A nanobody against a Bacillota ADP-ribose pyrophosphatase

The nanobody covers a surface of ADP-ribose pyrophosphatase from Bacillota that is made of several strands, one face of a helix and adjoining loops. Hydrophobic side chains lie there among acidic residues and lysines. All structures and outcomes described here are computed rather than measured, with each effect on binding inferred from a predicted complex.

Target sequence: MIYEEKTMKSEKIYEGKILSVRVDTVELPDKKYSKREIVEHPGAVAIVAITDEKEIVLVKQFRKATETVLLEIPAGKLEINEHPQDCAIRELKEETGLEAKKIEYILDYYSSPGFANEKVHIFIASELLSGEAELEEDEYIDVVKVNMDEALEMINNGTIKDGKTIIGIFMAYNKLNNNE

Starting binder sequence: EVQLLESGGGLVQPGGSLRLSCAASGFTFSVIDMSWVRQAPGKGPEWVSGIDAGGRYTYYADSVQGRFTISRDNSKNTLYLQMNSLRAEDTAVYYCARSILLPDGSGQVLYSILSRGQGTLVTVSS

Predicted starting complex, target first:
């Protein structure tokens, strides 16, 4: 039986530039209480950019949290009051230099709802135009293009481990096949 | 269509040197990592060396570290492997490969081979 947990007390533990952490004391059935550790995040966008040659644009970026270089679709954090589509256009340009004549919303999802409220919005971008990337001073990103079969194989063999990238590639695969 | 054409293999004495070349076409060479993979007679494939798309970082298997040098010329769509101090154990068919290189913080590299050429035979024998 599902139960909505009423917040009895909320305490912010940490306030950072990217996220914050709070601990809520919540009410359970029969006047029992528990604590919930919650990461607050403003949300993010991710973009499956597809070339006219049917290649998927990926980026390589070192992720400190995992201590590895990961292969990912372009992505970035929402700014205050930024609409997700505007963020997707901006982040694609900033990380890869690409502009898209066509951009389409696909879905959103919660990345880790067991402890975080981060929502990720996924877009597909096509009819791409090249330009200059606008990386931040502490960003080091390499752009990679692979075809759909190569991307799917990298998911199957564990080379692609990033969740938004796996979801985005599968959604793009389904969309391209449904337009047959 | 992806094409990778290796050359420069041959017969060489132990302690000798060879330089392998790989002419690439059918894809954007400058934006993909490249690798050399070798396969000795009767053995499985072995990753030998890799170089990132920009040519900034190079990686080597322990068995060839200090003896082999990978390089690329993105203006000519060409990958190279300079092999020095060759040993009998280096005898293999050498393949040029499109790859993805994902180094980690421990000094190891995770790699994936996307496609490879037909190979060039290197024989190290007296």
């Amino acid at each position: 039986m599902i139960y909505e947990e009423k917040t009895m007390k909320s305490e912010k533990i940490y306030e950072g530039k990217i996220l914050s952490v709070r601990v809520d004391t919540v009410e359970l059935p029969d006047k029992k209480y528990s604590k919930r550790e919650i990461v607050e995040h403003p949300g993010a966008v991710a973009i499956v950019a597809i070339t006219d040659e049917k290649e998927i644009v990926l980026v390589k970026q070192f992720r400190k949290a995992t201590e590895t270089v990961l292969l990912e679709i372009p992505a970035g954090k929402l700014e205050i009051n930024e609409h997700p589509q505007d963020c997707a256009i901006r982040e694609l340009k900033e990380e890869t230099g690409l502009e898209a004549k066509k951009i389409e919303y696909i879905l959103d999802y919660y990345s880790s709802p067991g402890f975080a409220n981060e929502k990720v919005h996924i877009f597909i971008a096509s009819e791409l135009l090249s330009g200059e990337a606008e990386l931040e001073e502490d960003e080091y990103i390499d752009v990679v293009k692979v075809n759909m079969d190569e991307a799917l194989e990298m998911i199957n063999n564990g080379t692609i481990k990033d969740g938004k990238t796996i979801i985005g590639i599968f959604m793009a695969y389904n969309k391209l096949n449904n337009n047959e | 269509e992806v094409q990778l054409l290796e050359s420069g293999g041959g017969l060489v004495q132990p302690g000798g040197s060879l330089r392998l070349s790989c002419a690439a076409s059918g894809f954007t060479f400058s934006v993909i990592d490249m690798s050399w993979v070798r396969q000795a007679p009767g053995k499985g494939p072995e990753w030998v060396s890799g170089i990132d798309a920009g040519g900034r970082y190079t990686y080597y298997a322990d068995s060839v570290q200090g003896r082999f040098t990978i390089s690329r010329d993105n203006s000519k769509n060409t990958l190279y492997l300079q092999m020095n101090s060759l040993r009998a154990e280096d005898t293999a068919v050498y393949y040029c490969a499109r790859s993805i290189l994902l180094p980690d913080g421990s000094g190891q590299v995770l790699y994936s081979i996307l496609s490879r050429g037909q190979g060039t035979l290197v024989t190290v024998s007296s």

Numbering runs sequentially along each chain and follows no antibody scheme. In the starting complex, binder I100 in CDR3 rests against target L71, V144 and M154. Binder D33, R56 and R98 form salt bridges with target K60, D142 and E150, respectively. Each step makes one swap in the binder and is compared with the reference, the best design up to that point.

Step 1. R98K exchanges the CDR3 arginine that pairs with E150 on the target's helix. Predicted affinity increases, and the variant becomes the reference. Lysine keeps the salt bridge and also lies against E150, while binder V31 gains packing and a backbone hydrogen bond with target K145. The slimmer charged group may let CDR1 settle closer to that strand.

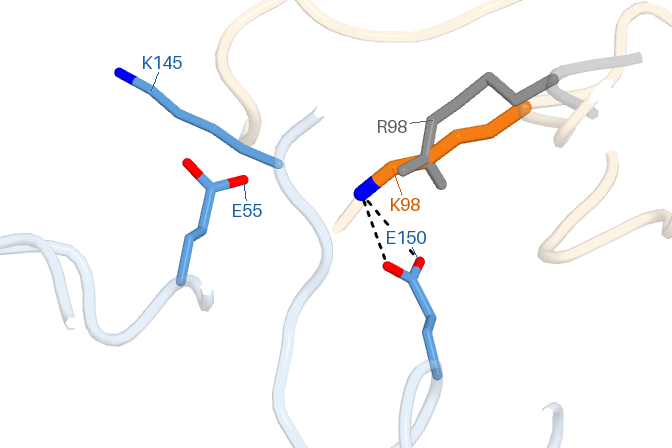
R98K, with the old side chain in gray, the new one in orange, and target E55, K145 and E150 in blue. Each close-up shows one of several predicted models, with close polar atoms joined by dashes; the text counts only contacts that most of the models share.

Step 2. L114I alters a CDR3 leucine that leans on the target's helix at E150 and M154. Predicted affinity decreases, so leucine stays. Isoleucine still meets E150 but loses M154, probably because branching nearer the backbone changes its reach.

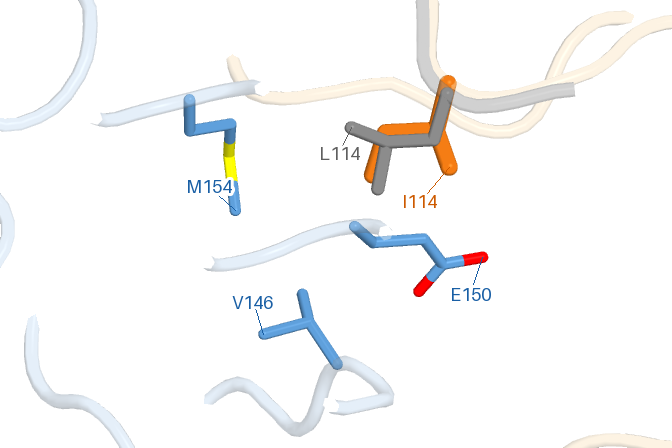
L114I beside target V146, E150 and M154.

Step 3. L102T puts a small polar residue in place of the CDR3 leucine lying along target K60. The swap is predicted to be severely damaging and is dropped. No reliable binding arrangement emerges. Threonine may be a poor match for the hydrocarbon part of the lysine.

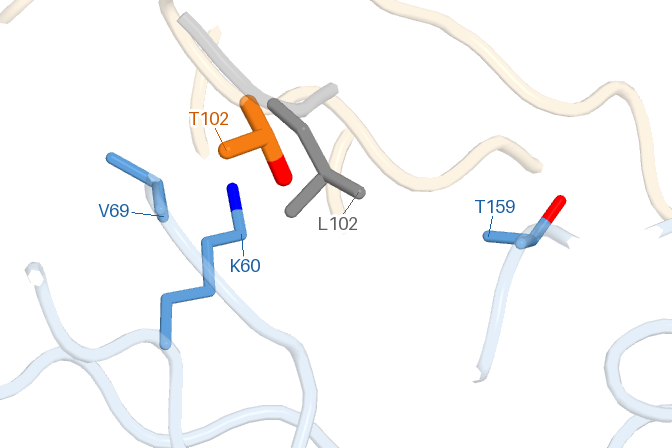
L102T laid onto the earlier design's pose, with target K60, V69 and T159.

Step 4. D33T replaces the CDR1 aspartate that forms a salt bridge with target K60. Predicted affinity decreases sharply, and the reference stands. The binder's placement becomes uncertain, plausibly because a neutral hydroxyl cannot substitute for the charge pair.

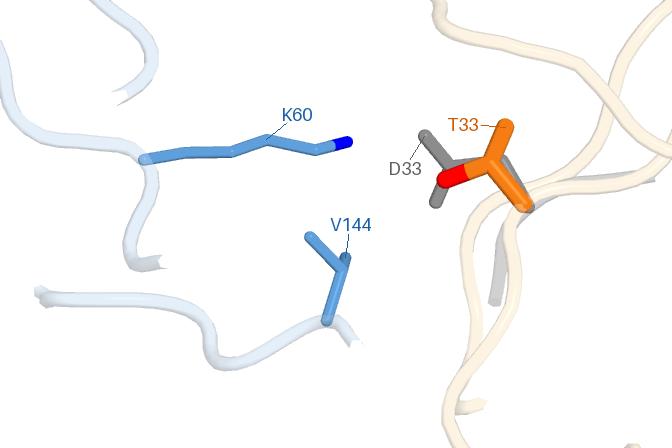
D33T with target K60 and V144.

Step 5. L101W enlarges a CDR3 residue whose backbone hydrogen-bonds to target K60. This is predicted to be damaging and is not kept. The backbone bond persists with tryptophan, so the contacts do not explain the loss.

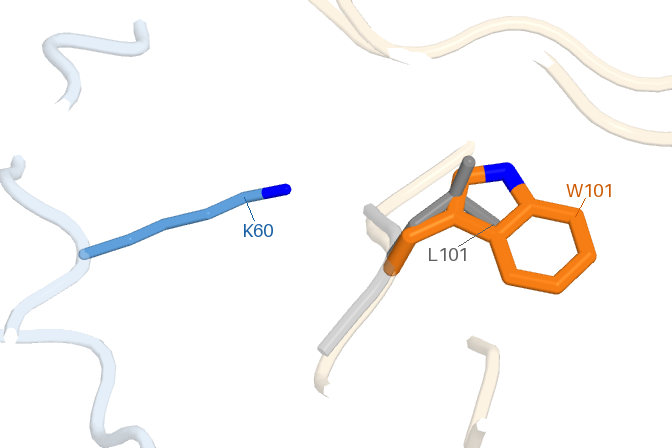
L101W next to target K60.

Step 6. I32Y introduces an aromatic ring in CDR1, where isoleucine only grazes target V144, K145 and V146. A large decrease in predicted affinity follows, and isoleucine remains. The variant has no well-defined place on the target. The space beside this strand may be too tight for tyrosine.

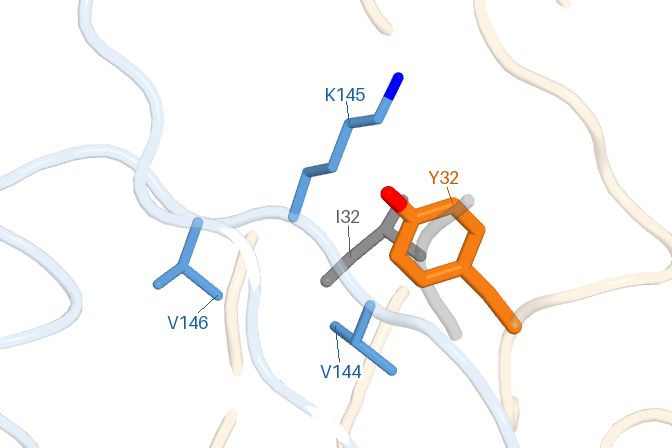
I32Y alongside target V144, K145 and V146.

Step 7. L101Q makes the side chain polar at the CDR3 position that holds target K60 through its backbone. Predicted affinity decreases, leaving the reference unchanged. As with tryptophan, the hydrogen bond survives. Leucine may help shape the loop, though the contacts give no direct evidence of this.

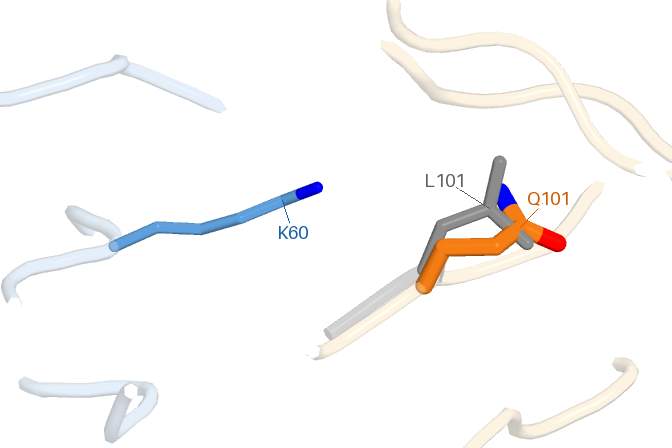
L101Q next to target K60.

Step 8. T28V turns a hydroxyl into a methyl on a CDR1 residue in faint contact with target E55. The swap is predicted to be highly damaging and is set aside. The complex can no longer be modelled with confidence. A wholly nonpolar group probably suits the nearby carboxylate poorly, although so light a contact hardly accounts for the size of the loss.

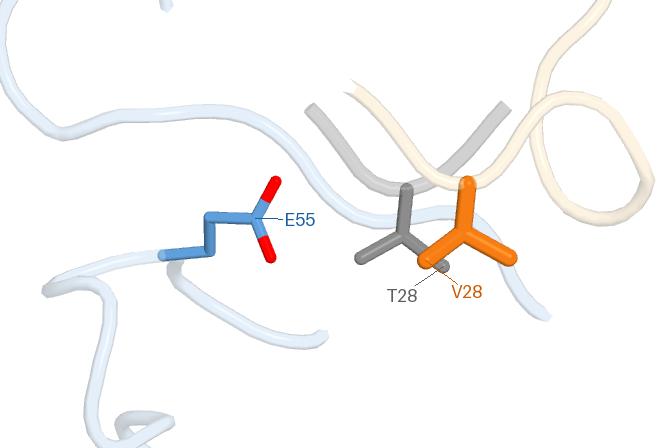
T28V near target E55.

Step 9. L102W places a bulky indole where the CDR3 leucine rests on target K60. Predicted affinity decreases steeply, and leucine is retained. No dependable complex is obtained. Taken with threonine, this suggests a site that needs a nonpolar side chain of moderate size.

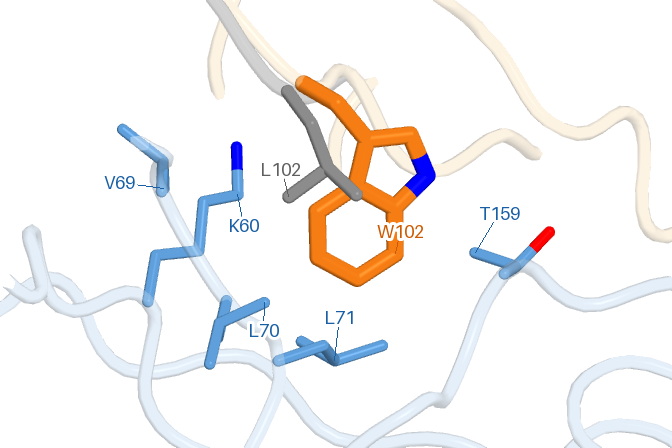
L102W superimposed on the earlier design's pose, with target K60, V69, L70, L71 and T159.

Step 10. L114T shortens the CDR3 side chain that spans target E150 and M154 and gives it a hydroxyl. The change is predicted to be strongly damaging and is discarded. The binder's position is left unresolved. Threonine branches early, like isoleucine, and offers less nonpolar surface, which may explain the greater cost.

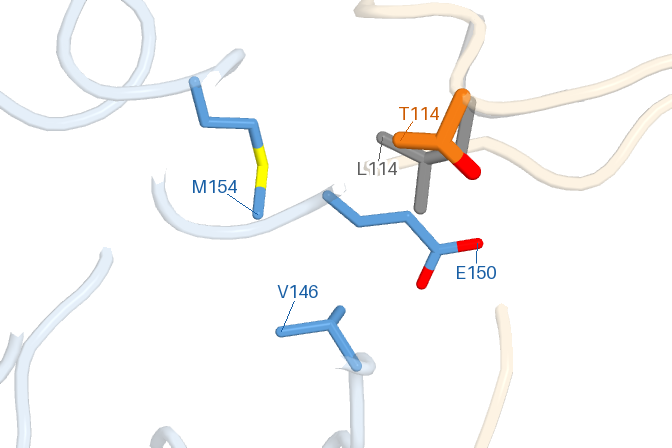
L114T laid onto the earlier design's pose, with target V146, E150 and M154.

Step 11. D104N neutralizes a CDR3 aspartate that has no consistent partner on the target. The swap is predicted to be tolerated, with no clear gain, so the reference keeps aspartate. Asparagine merely brushes target E67. The charge at this position seems to matter little.

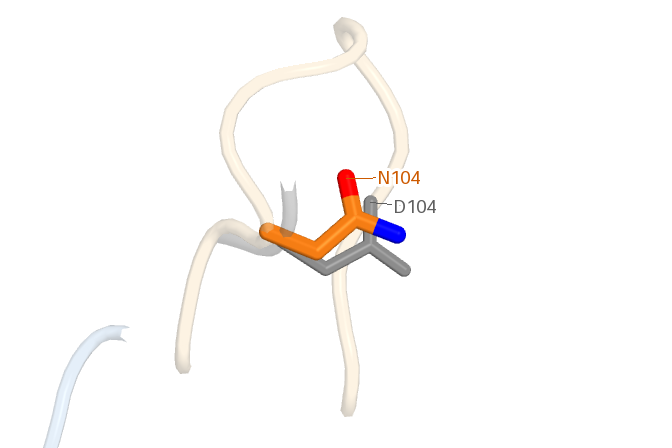
D104N, with no target residue close enough to be drawn.

Step 12. L114Y sets a phenol ring in place of the CDR3 leucine touching target E150 and M154. Predicted affinity decreases greatly, and the swap is rejected. The prediction yields no trustworthy fit. The ring may be too large for a spot that appears to match leucine in both size and shape.

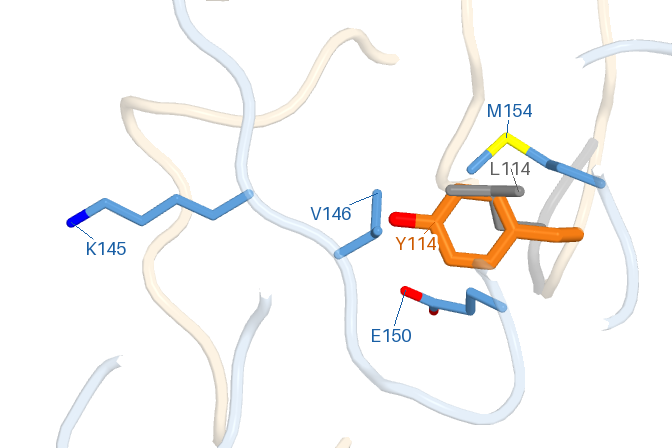
L114Y overlaid on the earlier design's pose, with target K145, V146, E150 and M154.

Step 13. T28S removes a methyl from the CDR1 threonine that lightly touches target E55. This swap is predicted to be advantageous and joins K98 in the new reference. Serine forms a hydrogen bond with E55. Without the methyl, the hydroxyl is probably freer to face the carboxylate, an interaction that valine cannot offer.

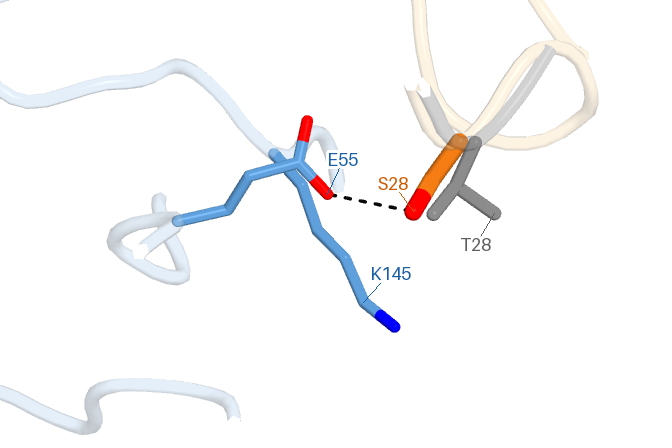
T28S with target E55 and K145.

Step 14. I32F brings a nonpolar ring to the CDR1 position that skims target V144, K145 and V146. It is predicted to be very damaging and goes no further. The variant cannot be placed reliably. Since phenylalanine fares like tyrosine, bulk or shape is a likelier cause than the tyrosine hydroxyl.

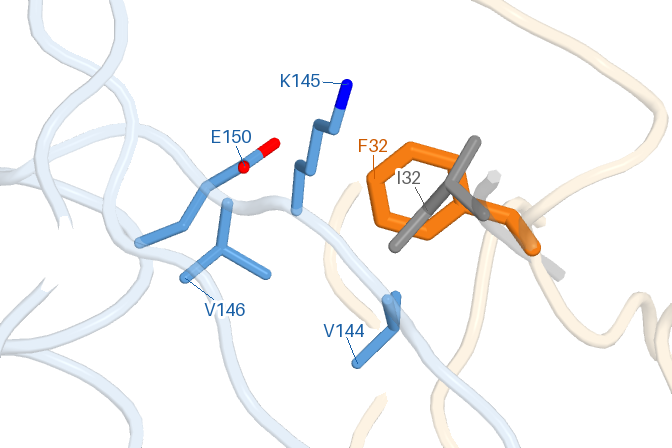
I32F beside target V144, K145, V146 and E150.

Step 15. I32K gives a flexible, positive side chain to the same position at the fringe of target V144, K145 and V146. Predicted affinity decreases by a wide margin, so isoleucine stays. No convincing binding mode is found. Repulsion from target K145 could contribute, but all three replacements are longer than isoleucine, which points to a need for a compact residue.

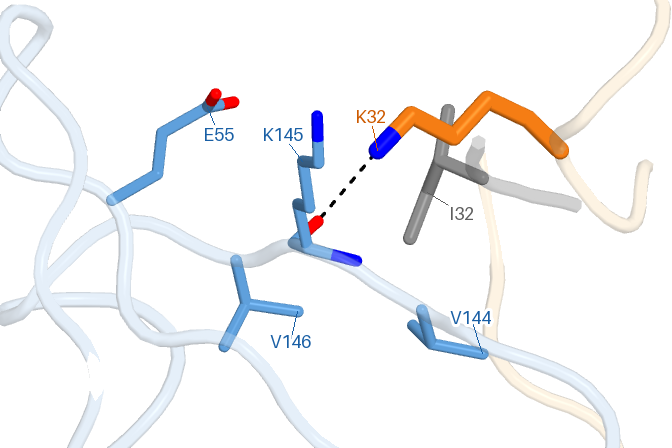
I32K among target E55, V144, K145 and V146.

Step 16. S112N substitutes an amide for the hydroxyl of a CDR3 serine that sits against T159, in a target loop. Predicted affinity is essentially unchanged, and the reference retains serine. Asparagine keeps the contact and adds a hydrogen bond to T159. That bond may do little more than replace one with water.

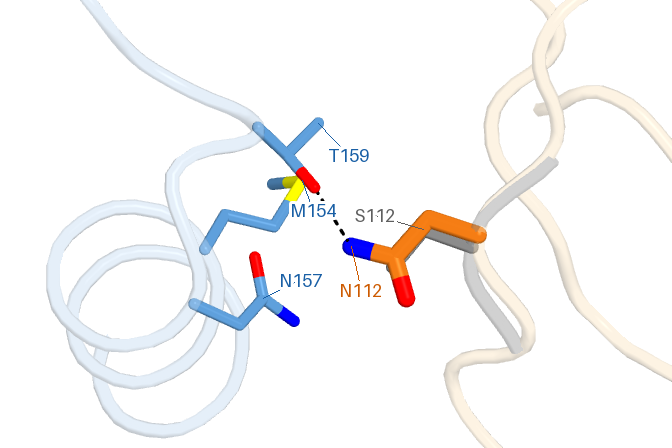
S112N with target M154, N157 and T159.

Step 17. K98R restores arginine in CDR3, where lysine both lies against target E150 and pairs with its charge. Predicted affinity decreases, and lysine is carried forward. Arginine holds the salt bridge but gives up the packing. This mirrors step 1 and suggests that fit matters here as well as charge.

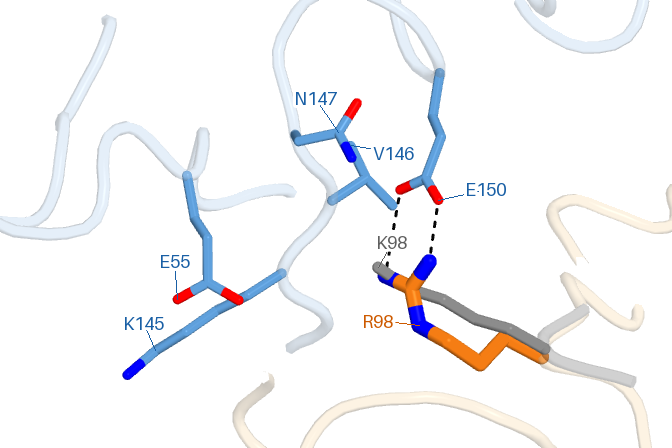
K98R with target E55, K145, V146, N147 and E150.

Step 18. V31Y puts an aromatic ring on the CDR1 residue that contacts target K145 and shares a backbone hydrogen bond with it. Predicted affinity increases greatly, making this variant the reference. Tyrosine preserves the bond and spreads across target V143, V144 and K145. The gain likely comes from covering more of the strand without disturbing the backbone pairing.

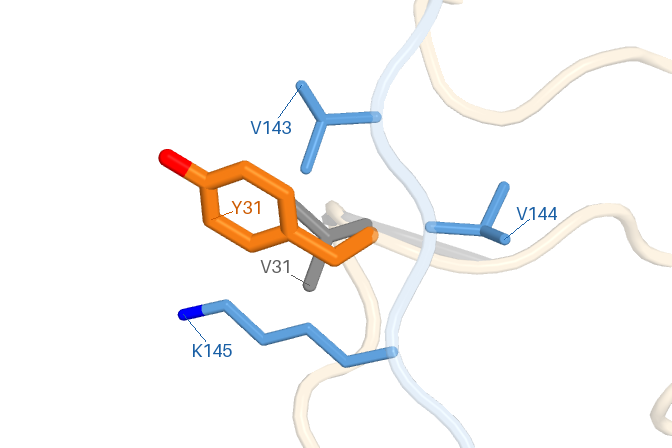
V31Y alongside target V143, V144 and K145.

The best design of the series carries T28S/V31Y/R98K. Its interface is modelled with confidence, and its predicted affinity is far above that of the start.

Final binder sequence: EVQLLESGGGLVQPGGSLRLSCAASGFSFSYIDMSWVRQAPGKGPEWVSGIDAGGRYTYYADSVQGRFTISRDNSKNTLYLQMNSLRAEDTAVYYCAKSILLPDGSGQVLYSILSRGQGTLVTVSS

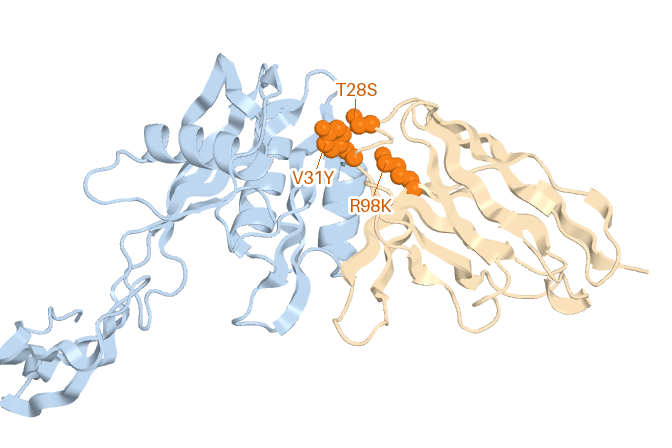
The whole final complex, with the target in pale blue, the binder in pale orange and the side chains that differ from the start as orange spheres.

The predictions favor a binder that follows the target's strands with CDR1 and covers the neighboring helix with CDR3. In CDR1, they prefer a small hydroxyl side chain at 28 for target E55, tyrosine at 31 along target V143 to K145, a compact isoleucine at 32, and an acid at 33 for target K60. In CDR3, they prefer lysine over arginine at 98 for target E150, and leucine at 101, 102 and 114. The first two leucines meet target K60 by backbone and by packing, respectively, and the third spans target E150 and M154.

Binder I100 on the hydrophobic patch and binder R56 opposite target D142 also carry the modelled interface, while binder D52 sits near the like charge of D142. None of these three is varied, so their preferences remain open. Binder positions 104 and 112 accept asparagine without clear benefit.

The predictions disfavor removing the charge at binder position 33 or the hydroxyl at 28, placing long or aromatic side chains at 32, and changing the size or branching of the CDR3 leucines. Of the positions given an aromatic ring, only 31 benefits, where the ring can lie along the target's strand.